The target is a GAF domain-containing protein from Bacillales, and the sequence used here may be just one domain of it.

Target sequence: MKMLEANIADMIEQMKRDTDSDIAILGSIDTSKRKLRWSFANGSISERTLQVEQKPNAGLSGTAIRSARLACTGKPLTDAERFKIGEPILLAEQLRIAASIPILMNSSIYGVVLMGRRSEQTYSREELEIATHLAKELSFILFKQQVFD

Its site is formed by helices and loops that present a nonpolar patch among charged and polar side chains. The binder is a 93-residue minibinder.

Starting binder sequence: MSFFSSKEGVKEFAKLLAEAWSDRGGLKERAKEIAKSGDKEALEELMRDAKKVFKENDEDDELLKLEFLVEIFFSRAGLFDIKDEILEILEGD

Predicted complex (target, then binder):
């Protein structure tokens, strides 16, 4: 159990590092499917981030979940735009650029990995491809955790 | 240290709310009025009413976003007394 959690934390750190992000964080859809909860934050600046619960159908992460595809900001977000989006994490972590990558398990969606930057530099295609690959690897680790619970 | 006077800060914050809120009838219109007046007491009343609306409609995420926006905006503006007063309203029981 601790080994699998360490592997998850390592993958989140690798995601942050390999995409040159200021934060990476795991979002898990709870069993009721009414909330998206956050864990394994790397690079967080807010003590309240891991206490956030949000609707899984809203914001950038909701787009990724509905489409089963990566959803990304195309340009830097203003304060007003972050406030309009239904993801408190974007405000809590002061993100200007963000991407949410769905974590797919068999025929269902476990949740997302959210990564972001506080600078205005957009993600390159290569960085988004790296994130997609790492999210797939993370899905195997998360599947193992569910089996051993 | 302050980059805005208290009145200017209240006006600019209310402008952000008015821009962001679309389906809040009275809340959006009150934000527009405060964006013109800079009335701090009116802003505090708006925060109390917005909190009530969000809690009554199971919109805790909207309330949390508002709390974060208050912290970010008024800290950047150097208006720490206003920040603390409004956060007490939003986070208090």
């Amino acid at each position: 159990m601790k080994m699998l959690e360490a592997n998850i934390a390592d993958m989140i750190e690798q995601m942050k590092r390999d995409t040159d992000s200021d934060i990476a964080i795991l979002g898990s859809i709870d069993t009721s499917k009414r909330k998206l909860r956050w864990s394994f934050a790397n690079g967080s600046i807010s003590e309240r981030t891991l206490q956030v619960e949000q609707k899984p159908n809203a914001g950038l992460s909701g787009t990724a979940i509905r489409s089963a595809r990566l959803a990304c900001t195309g340009k830097p977000l203003t304060d007003a735009e972050r406030f309009k989006i239904g993801e408190p994490i974007l405000l809590a972590e002061q993100l200007r650029i963000a991407a949410s990558i769905p974590i797919l398990m068999n025929s269902s969606i476990y949740g997302v990995v959210l990564m972001g930057r506080r600078s205005e530099q957009t993600y390159s295609r290569e960085e988004l491809e790296i994130a997609t690959h790492l999210a797939k690897e993370l899905s195997f680790i998360l599947f193992k955790q569910q089996v051993f619970d | 240290m302050s980059f805005f006077s208290s009145k200017e800060g209240v006006k600019e914050f209310a402008k952000l709310l008015a821009e962001a809120w679309s389906d809040r009838g009275g809340l959006k219109e009150r934000a527009k009025e405060i964006a013109k007046s800079g009335d701090k007491e009116a802003l505090e009343e708006l925060m109390r009413d917005a909190k009530k609306v969000f809690k009554e409609n199971d919109e805790d995420d909207e309330l949390l976003k508002l709390e974060f926006l208050v912290e970010i905006f008024f800290s950047r503006a150097g208006l720490f007394d206003i920040k603390d007063e409004i956060l007490e309203i939003l986070e208090g029981d």

All structures and binding outcomes described here are predictions, with no experimental measurements behind them. Names such as F83 always denote target residues, while binder residues are given by position.

At the start, the binder's fourth helix lies across V52, F83, P88, L91 and A92, with salt bridges to R48 and D79. Its first helix meets A80, F83 and K84. Each step alters the template, the best design so far, and changes are kept only where stated.

The first step changes E to I at position 19 and R to A at position 76. The glutamate rests on A80, while the arginine forms a salt bridge with D79, hydrogen-bonds to Q94 and lies near the like-charged R82. The predicted effect on binding is negative. The variant cannot be placed reliably on the target. Losing the arginine's polar bonds may contribute, but the two changes are not separated.

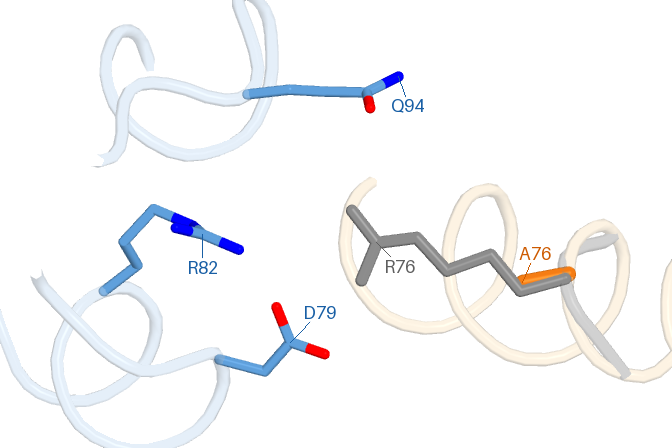
R to A at position 76, overlaid on the earlier pose near D79, R82 and Q94, with the old side chain gray, the new one orange and target residues blue. In every panel, a dashed line is a polar contact in that particular model; only those that persist from model to model count as bonds in the text.

The next step changes the same arginine alone, R to G at position 76. This renders the binder less sticky in the prediction. Again no dependable pose emerges. Glycine cannot pair with D79 or Q94 through a side chain, and it may also loosen the helix.

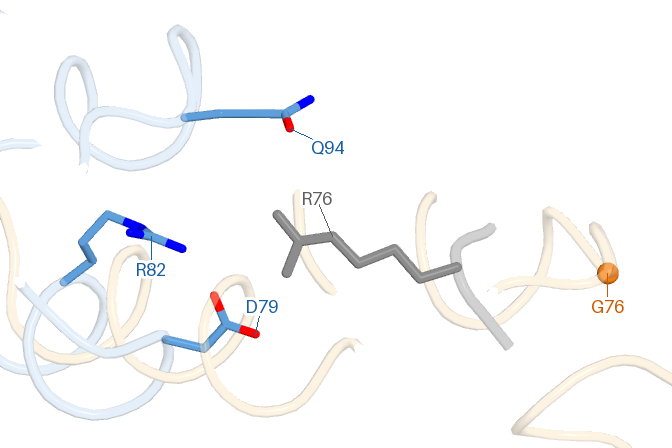
R to G at position 76, overlaid on the earlier pose near D79, R82 and Q94.

F to Y at position 68 alters a fourth-helix ring that sits against R48, V52, P88, L91 and A92. The tyrosine form is expected to grip the target less tightly. Its placement is uncertain, but burying a hydroxyl among mostly nonpolar groups plausibly costs energy.

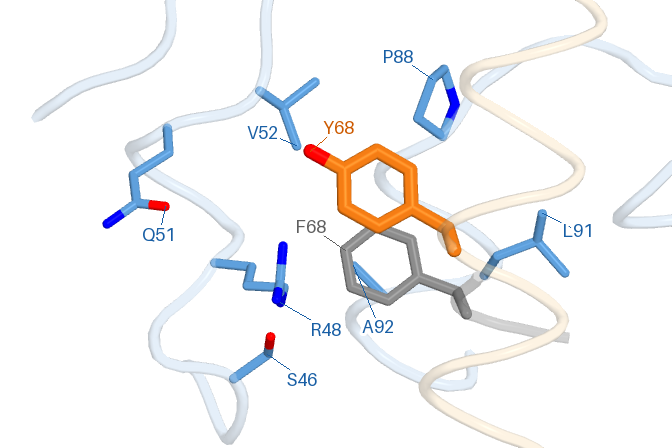
F to Y at position 68, among R48, V52, P88, L91 and A92.

E to R at position 59 is paired with I to A at position 72. The loop glutamate has no lasting target contact, and the helical isoleucine leans on L91 and Q94. Once both are in place, the binder is predicted to bind more loosely. No clear pose results. Alanine may leave a gap over L91, though either change could be responsible.

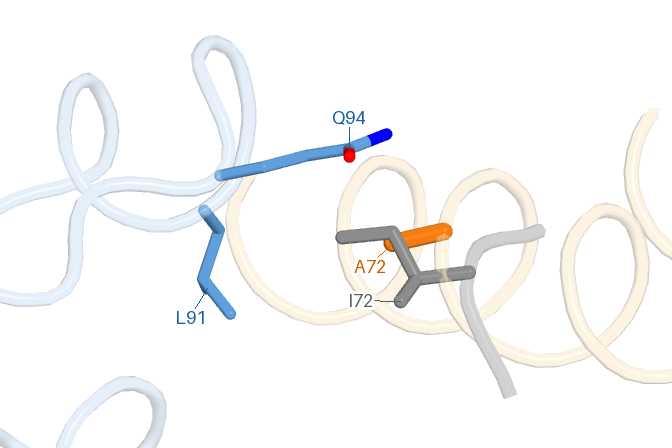
I to A at position 72, beside L91 and Q94.

L to F at position 16 enlarges a first-helix residue that grazes A80. For this binder, the computed association is disfavored relative to the template. With no trustworthy pose, crowding by the ring is only a conjecture.

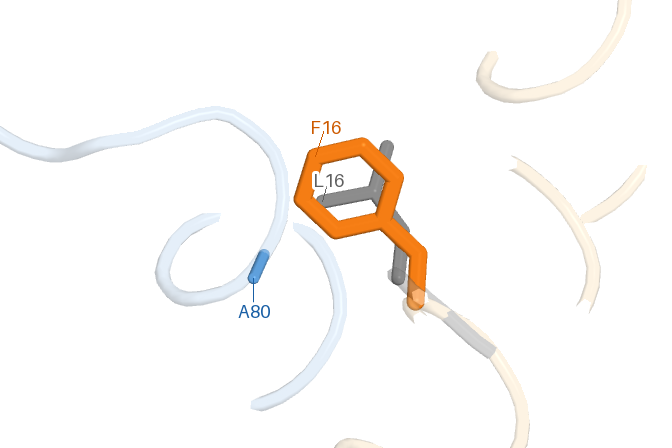
L to F at position 16, beside A80.

K to M at position 65 replaces a fourth-helix lysine that lies against F83, G86, P88 and L91 and hydrogen-bonds to the F83 backbone. The predicted effect is strongly positive, and the variant becomes the template. Methionine keeps those neighbors without the hydrogen bond. Nearby contacts shift, with position 69 moving from F83 to D79. Methionine probably fills this nonpolar hollow without the cost of stripping water from a charge.

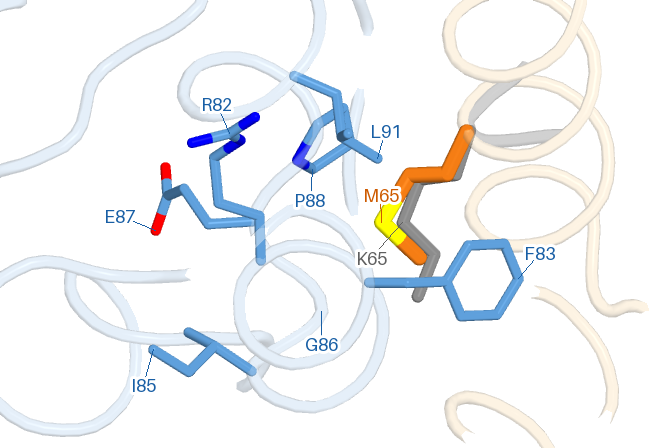
K to M at position 65, among F83, G86, P88 and L91.

The following step changes A to G at position 14 and E to M at position 59. The first-helix alanine makes no regular target contact, and the glutamate now brushes K55. Together they make the binder stickier in the model, and both are kept. Glycine stays out of contact and methionine still only brushes K55, so the contacts do not explain the gain.

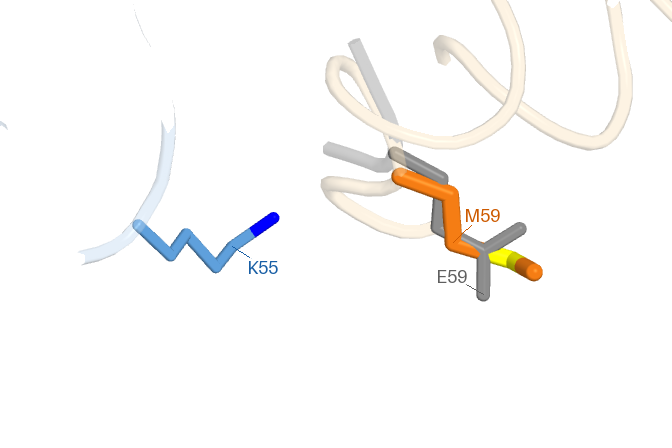
E to M at position 59, near K55.

M to Q at position 65 exchanges the methionine lying on F83, G86, P88 and L91. The glutamine form is predicted to hold the target less tightly. It retains that packing and adds hydrogen bonds to the backbone of F83 and E87. Those bonds apparently fail to repay the cost of burying a polar amide.

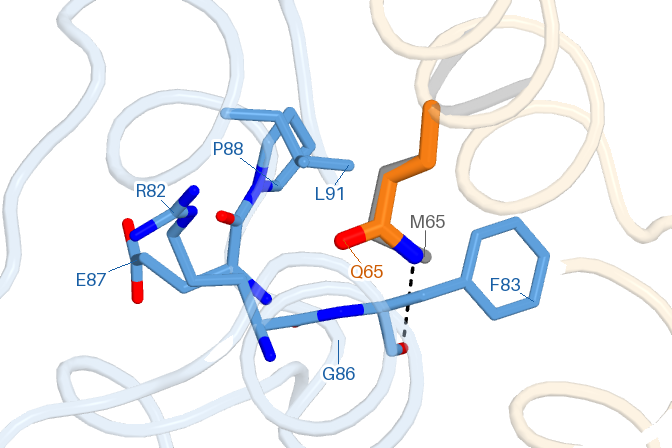
M to Q at position 65, among F83, G86, E87, P88 and L91.

W to F at position 21 trims a loop residue resting on F83. With this change, the binder is expected to bind more tightly, and it becomes the template. Phenylalanine also rests on F83, so the smaller ring may simply fit there more comfortably.

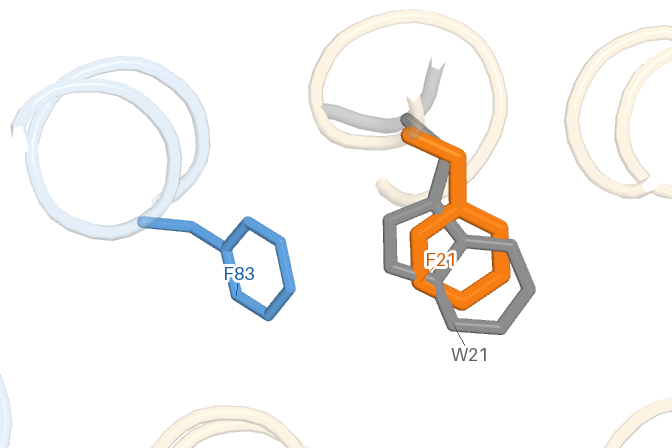
W to F at position 21, beside F83.

D to L at position 60 replaces a fourth-helix aspartate in marginal contact with K55. The computed association is on par with the template, which stays unchanged. Leucine finds no steady partner, suggesting that this position contributes little.

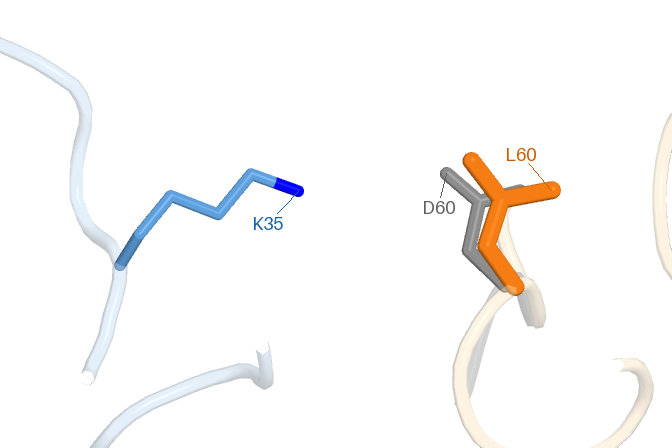
D to L at position 60, with the target's K35.

L to Y at position 66 comes with F to Y at position 68. The leucine skims F83, and the phenylalanine presses on R48, V52, L91 and A92. The predicted effect is strongly negative. Position 66 still skims F83, position 68 trades A92 for P88, and positions 58 and 61 lose their hydrogen bonds to K55. This agrees with the earlier tyrosine at position 68, although position 66 may add to the loss.

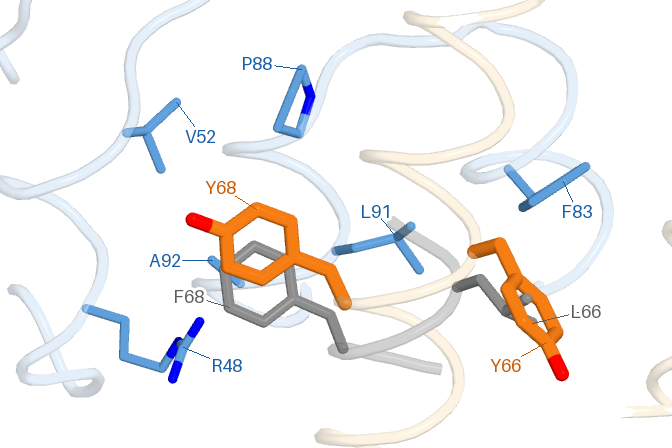
L to Y at position 66 and F to Y at position 68, with R48, V52, F83, P88, L91 and A92.

Another step changes A to V at position 20, which meets A80 and F83, and M to I at position 65, which meets F83, G86, P88 and L91. The pair renders the modelled binder far less sticky. Both positions keep their partners, but position 76 loses its hydrogen bond to Q94. Both new side chains branch close to the backbone, and either may fit poorly.

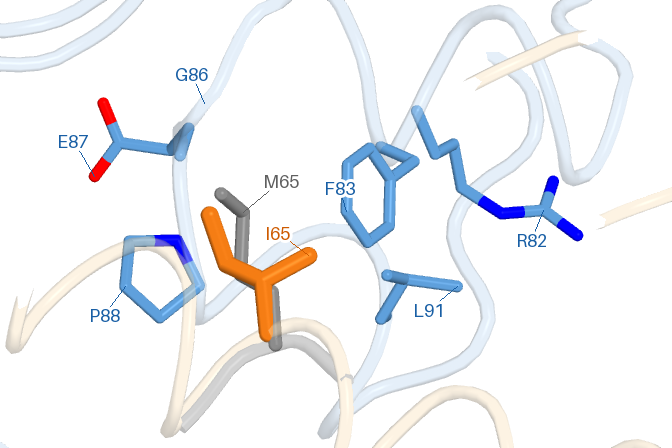
M to I at position 65, among F83, G86, P88 and L91.

L to Y at position 64 accompanies I to Q at position 72, both in the fourth helix. The leucine covers V52 and P88, and the isoleucine L91 and Q94. This form is predicted to grip far less tightly. Tyrosine keeps only P88, and glutamine exchanges the old packing for a hydrogen bond to D79. Reduced nonpolar contact is a likely cause.

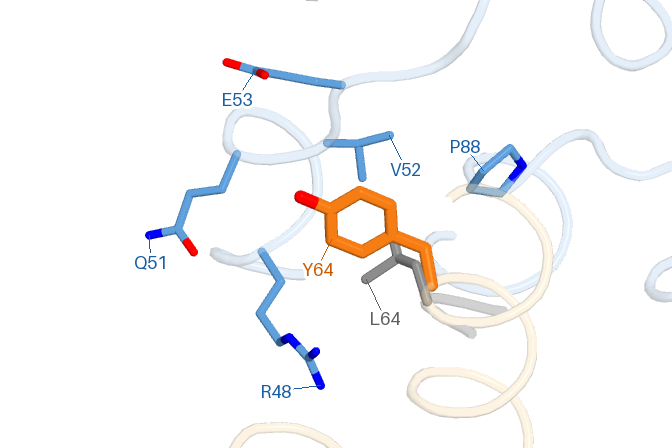
L to Y at position 64 in the paired variant, near R48, V52 and P88.

L to Y at position 64 is then made alone, again replacing the leucine on V52 and P88. With tyrosine in place, the binder is computed to bind far more loosely. Contact with V52 disappears and position 68 leaves L91, although position 71 gains a salt bridge to R48. This change suffices for a large loss, perhaps because the bulky ring unseats the helix.

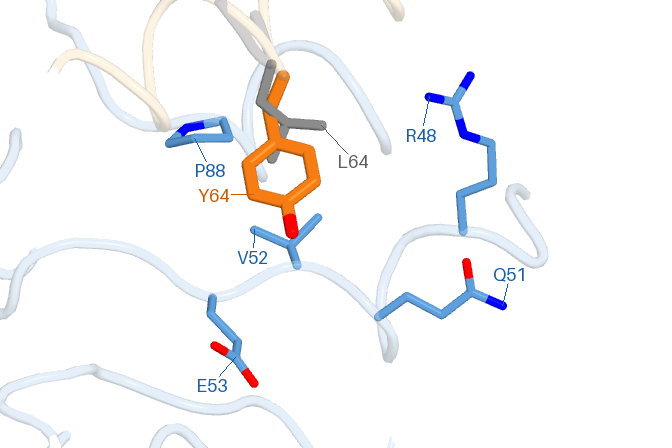
L to Y at position 64 alone, near R48, V52 and P88.

E to I at position 62 replaces a fourth-helix glutamate lying against F83. The predicted association is disfavored relative to the template. Isoleucine still meets F83, but position 61 loses its hydrogen bond to the K55 backbone. The branched side chain may disturb its neighbor.

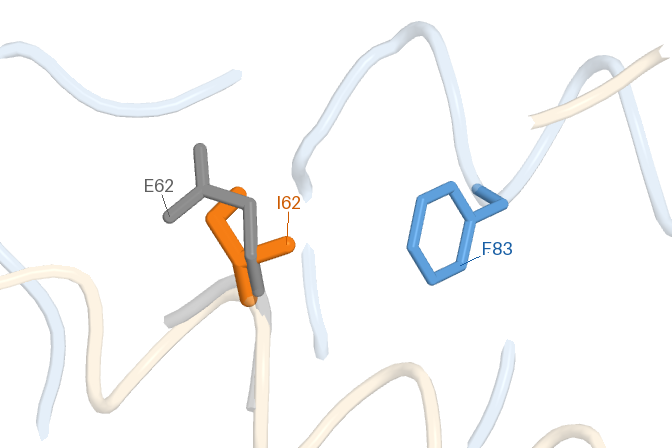
E to I at position 62, beside F83.

A to Q at position 20 lengthens the first-helix residue facing A80 and F83. The computed effect is strongly negative. Glutamine keeps both partners, but position 16 loses D79, position 21 loses F83 and position 68 loses L91. The extra bulk probably wedges the surfaces apart, which would also fit the earlier variant with valine here.

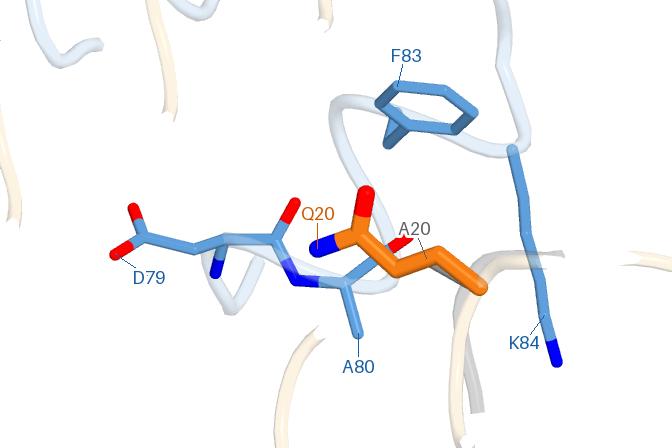
A to Q at position 20, with D79, A80, F83 and K84.

F to L at position 4 and K to E at position 7 alter a loop residue and a first-helix residue, neither in steady contact with the target. They leave the binder no more or less sticky in the prediction, and the template stands. The new residues also stay off the interface, which probably explains the indifference.

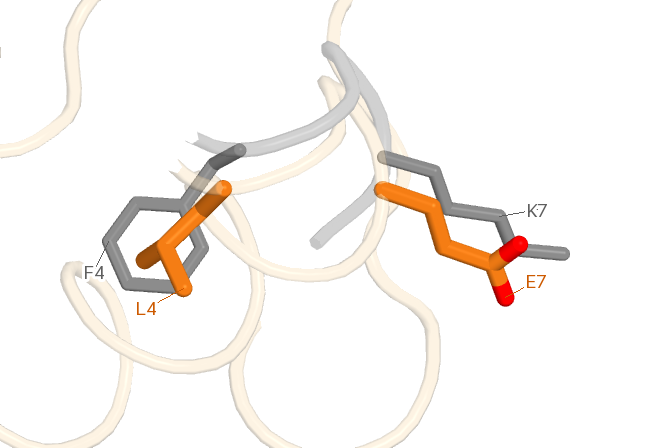
F to L at position 4 and K to E at position 7, with no target residue close enough to draw.

The best design carries A to G at position 14, W to F at position 21, E to M at position 59 and K to M at position 65. It is predicted to bind far better than the starting design, with a confidently modelled interface.

Final binder sequence: MSFFSSKEGVKEFGKLLAEAFSDRGGLKERAKEIAKSGDKEALEELMRDAKKVFKENDMDDELLMLEFLVEIFFSRAGLFDIKDEILEILEGD

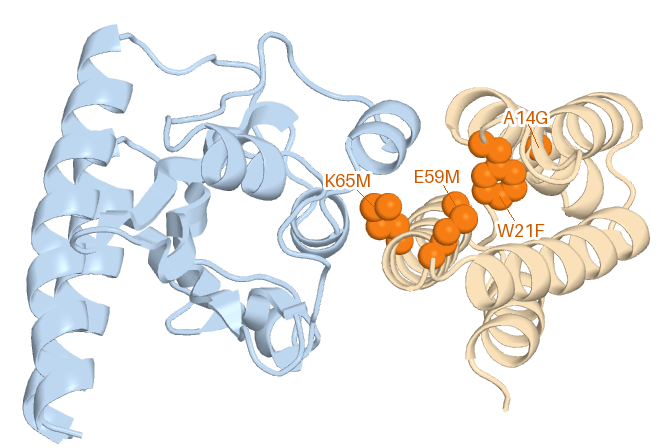
The final complex, with the target pale blue, the binder pale orange and side chains that differ from the start as orange spheres.

The predictions favor a closely fitted nonpolar center. This means flexible, uncharged methionine at position 65 against F83, P88 and L91, leucine at position 64 on V52, and phenylalanine at position 68. Beside F83, they favor a small alanine at position 20 and phenylalanine over tryptophan at position 21. Isoleucine at position 72, glycine at position 14 and methionine at position 59 are supported only by paired changes.

Around that center, the favored design keeps arginine at position 76 for D79 and Q94, glutamate at position 62, glutamates at positions 67 and 91 for R48, and hydrogen bonds from positions 58 and 61 to K55. The predictions argue against polar groups at position 65, tyrosine at position 64 or 68, and added bulk at position 16 or 20, even where a change brings a new hydrogen bond or salt bridge.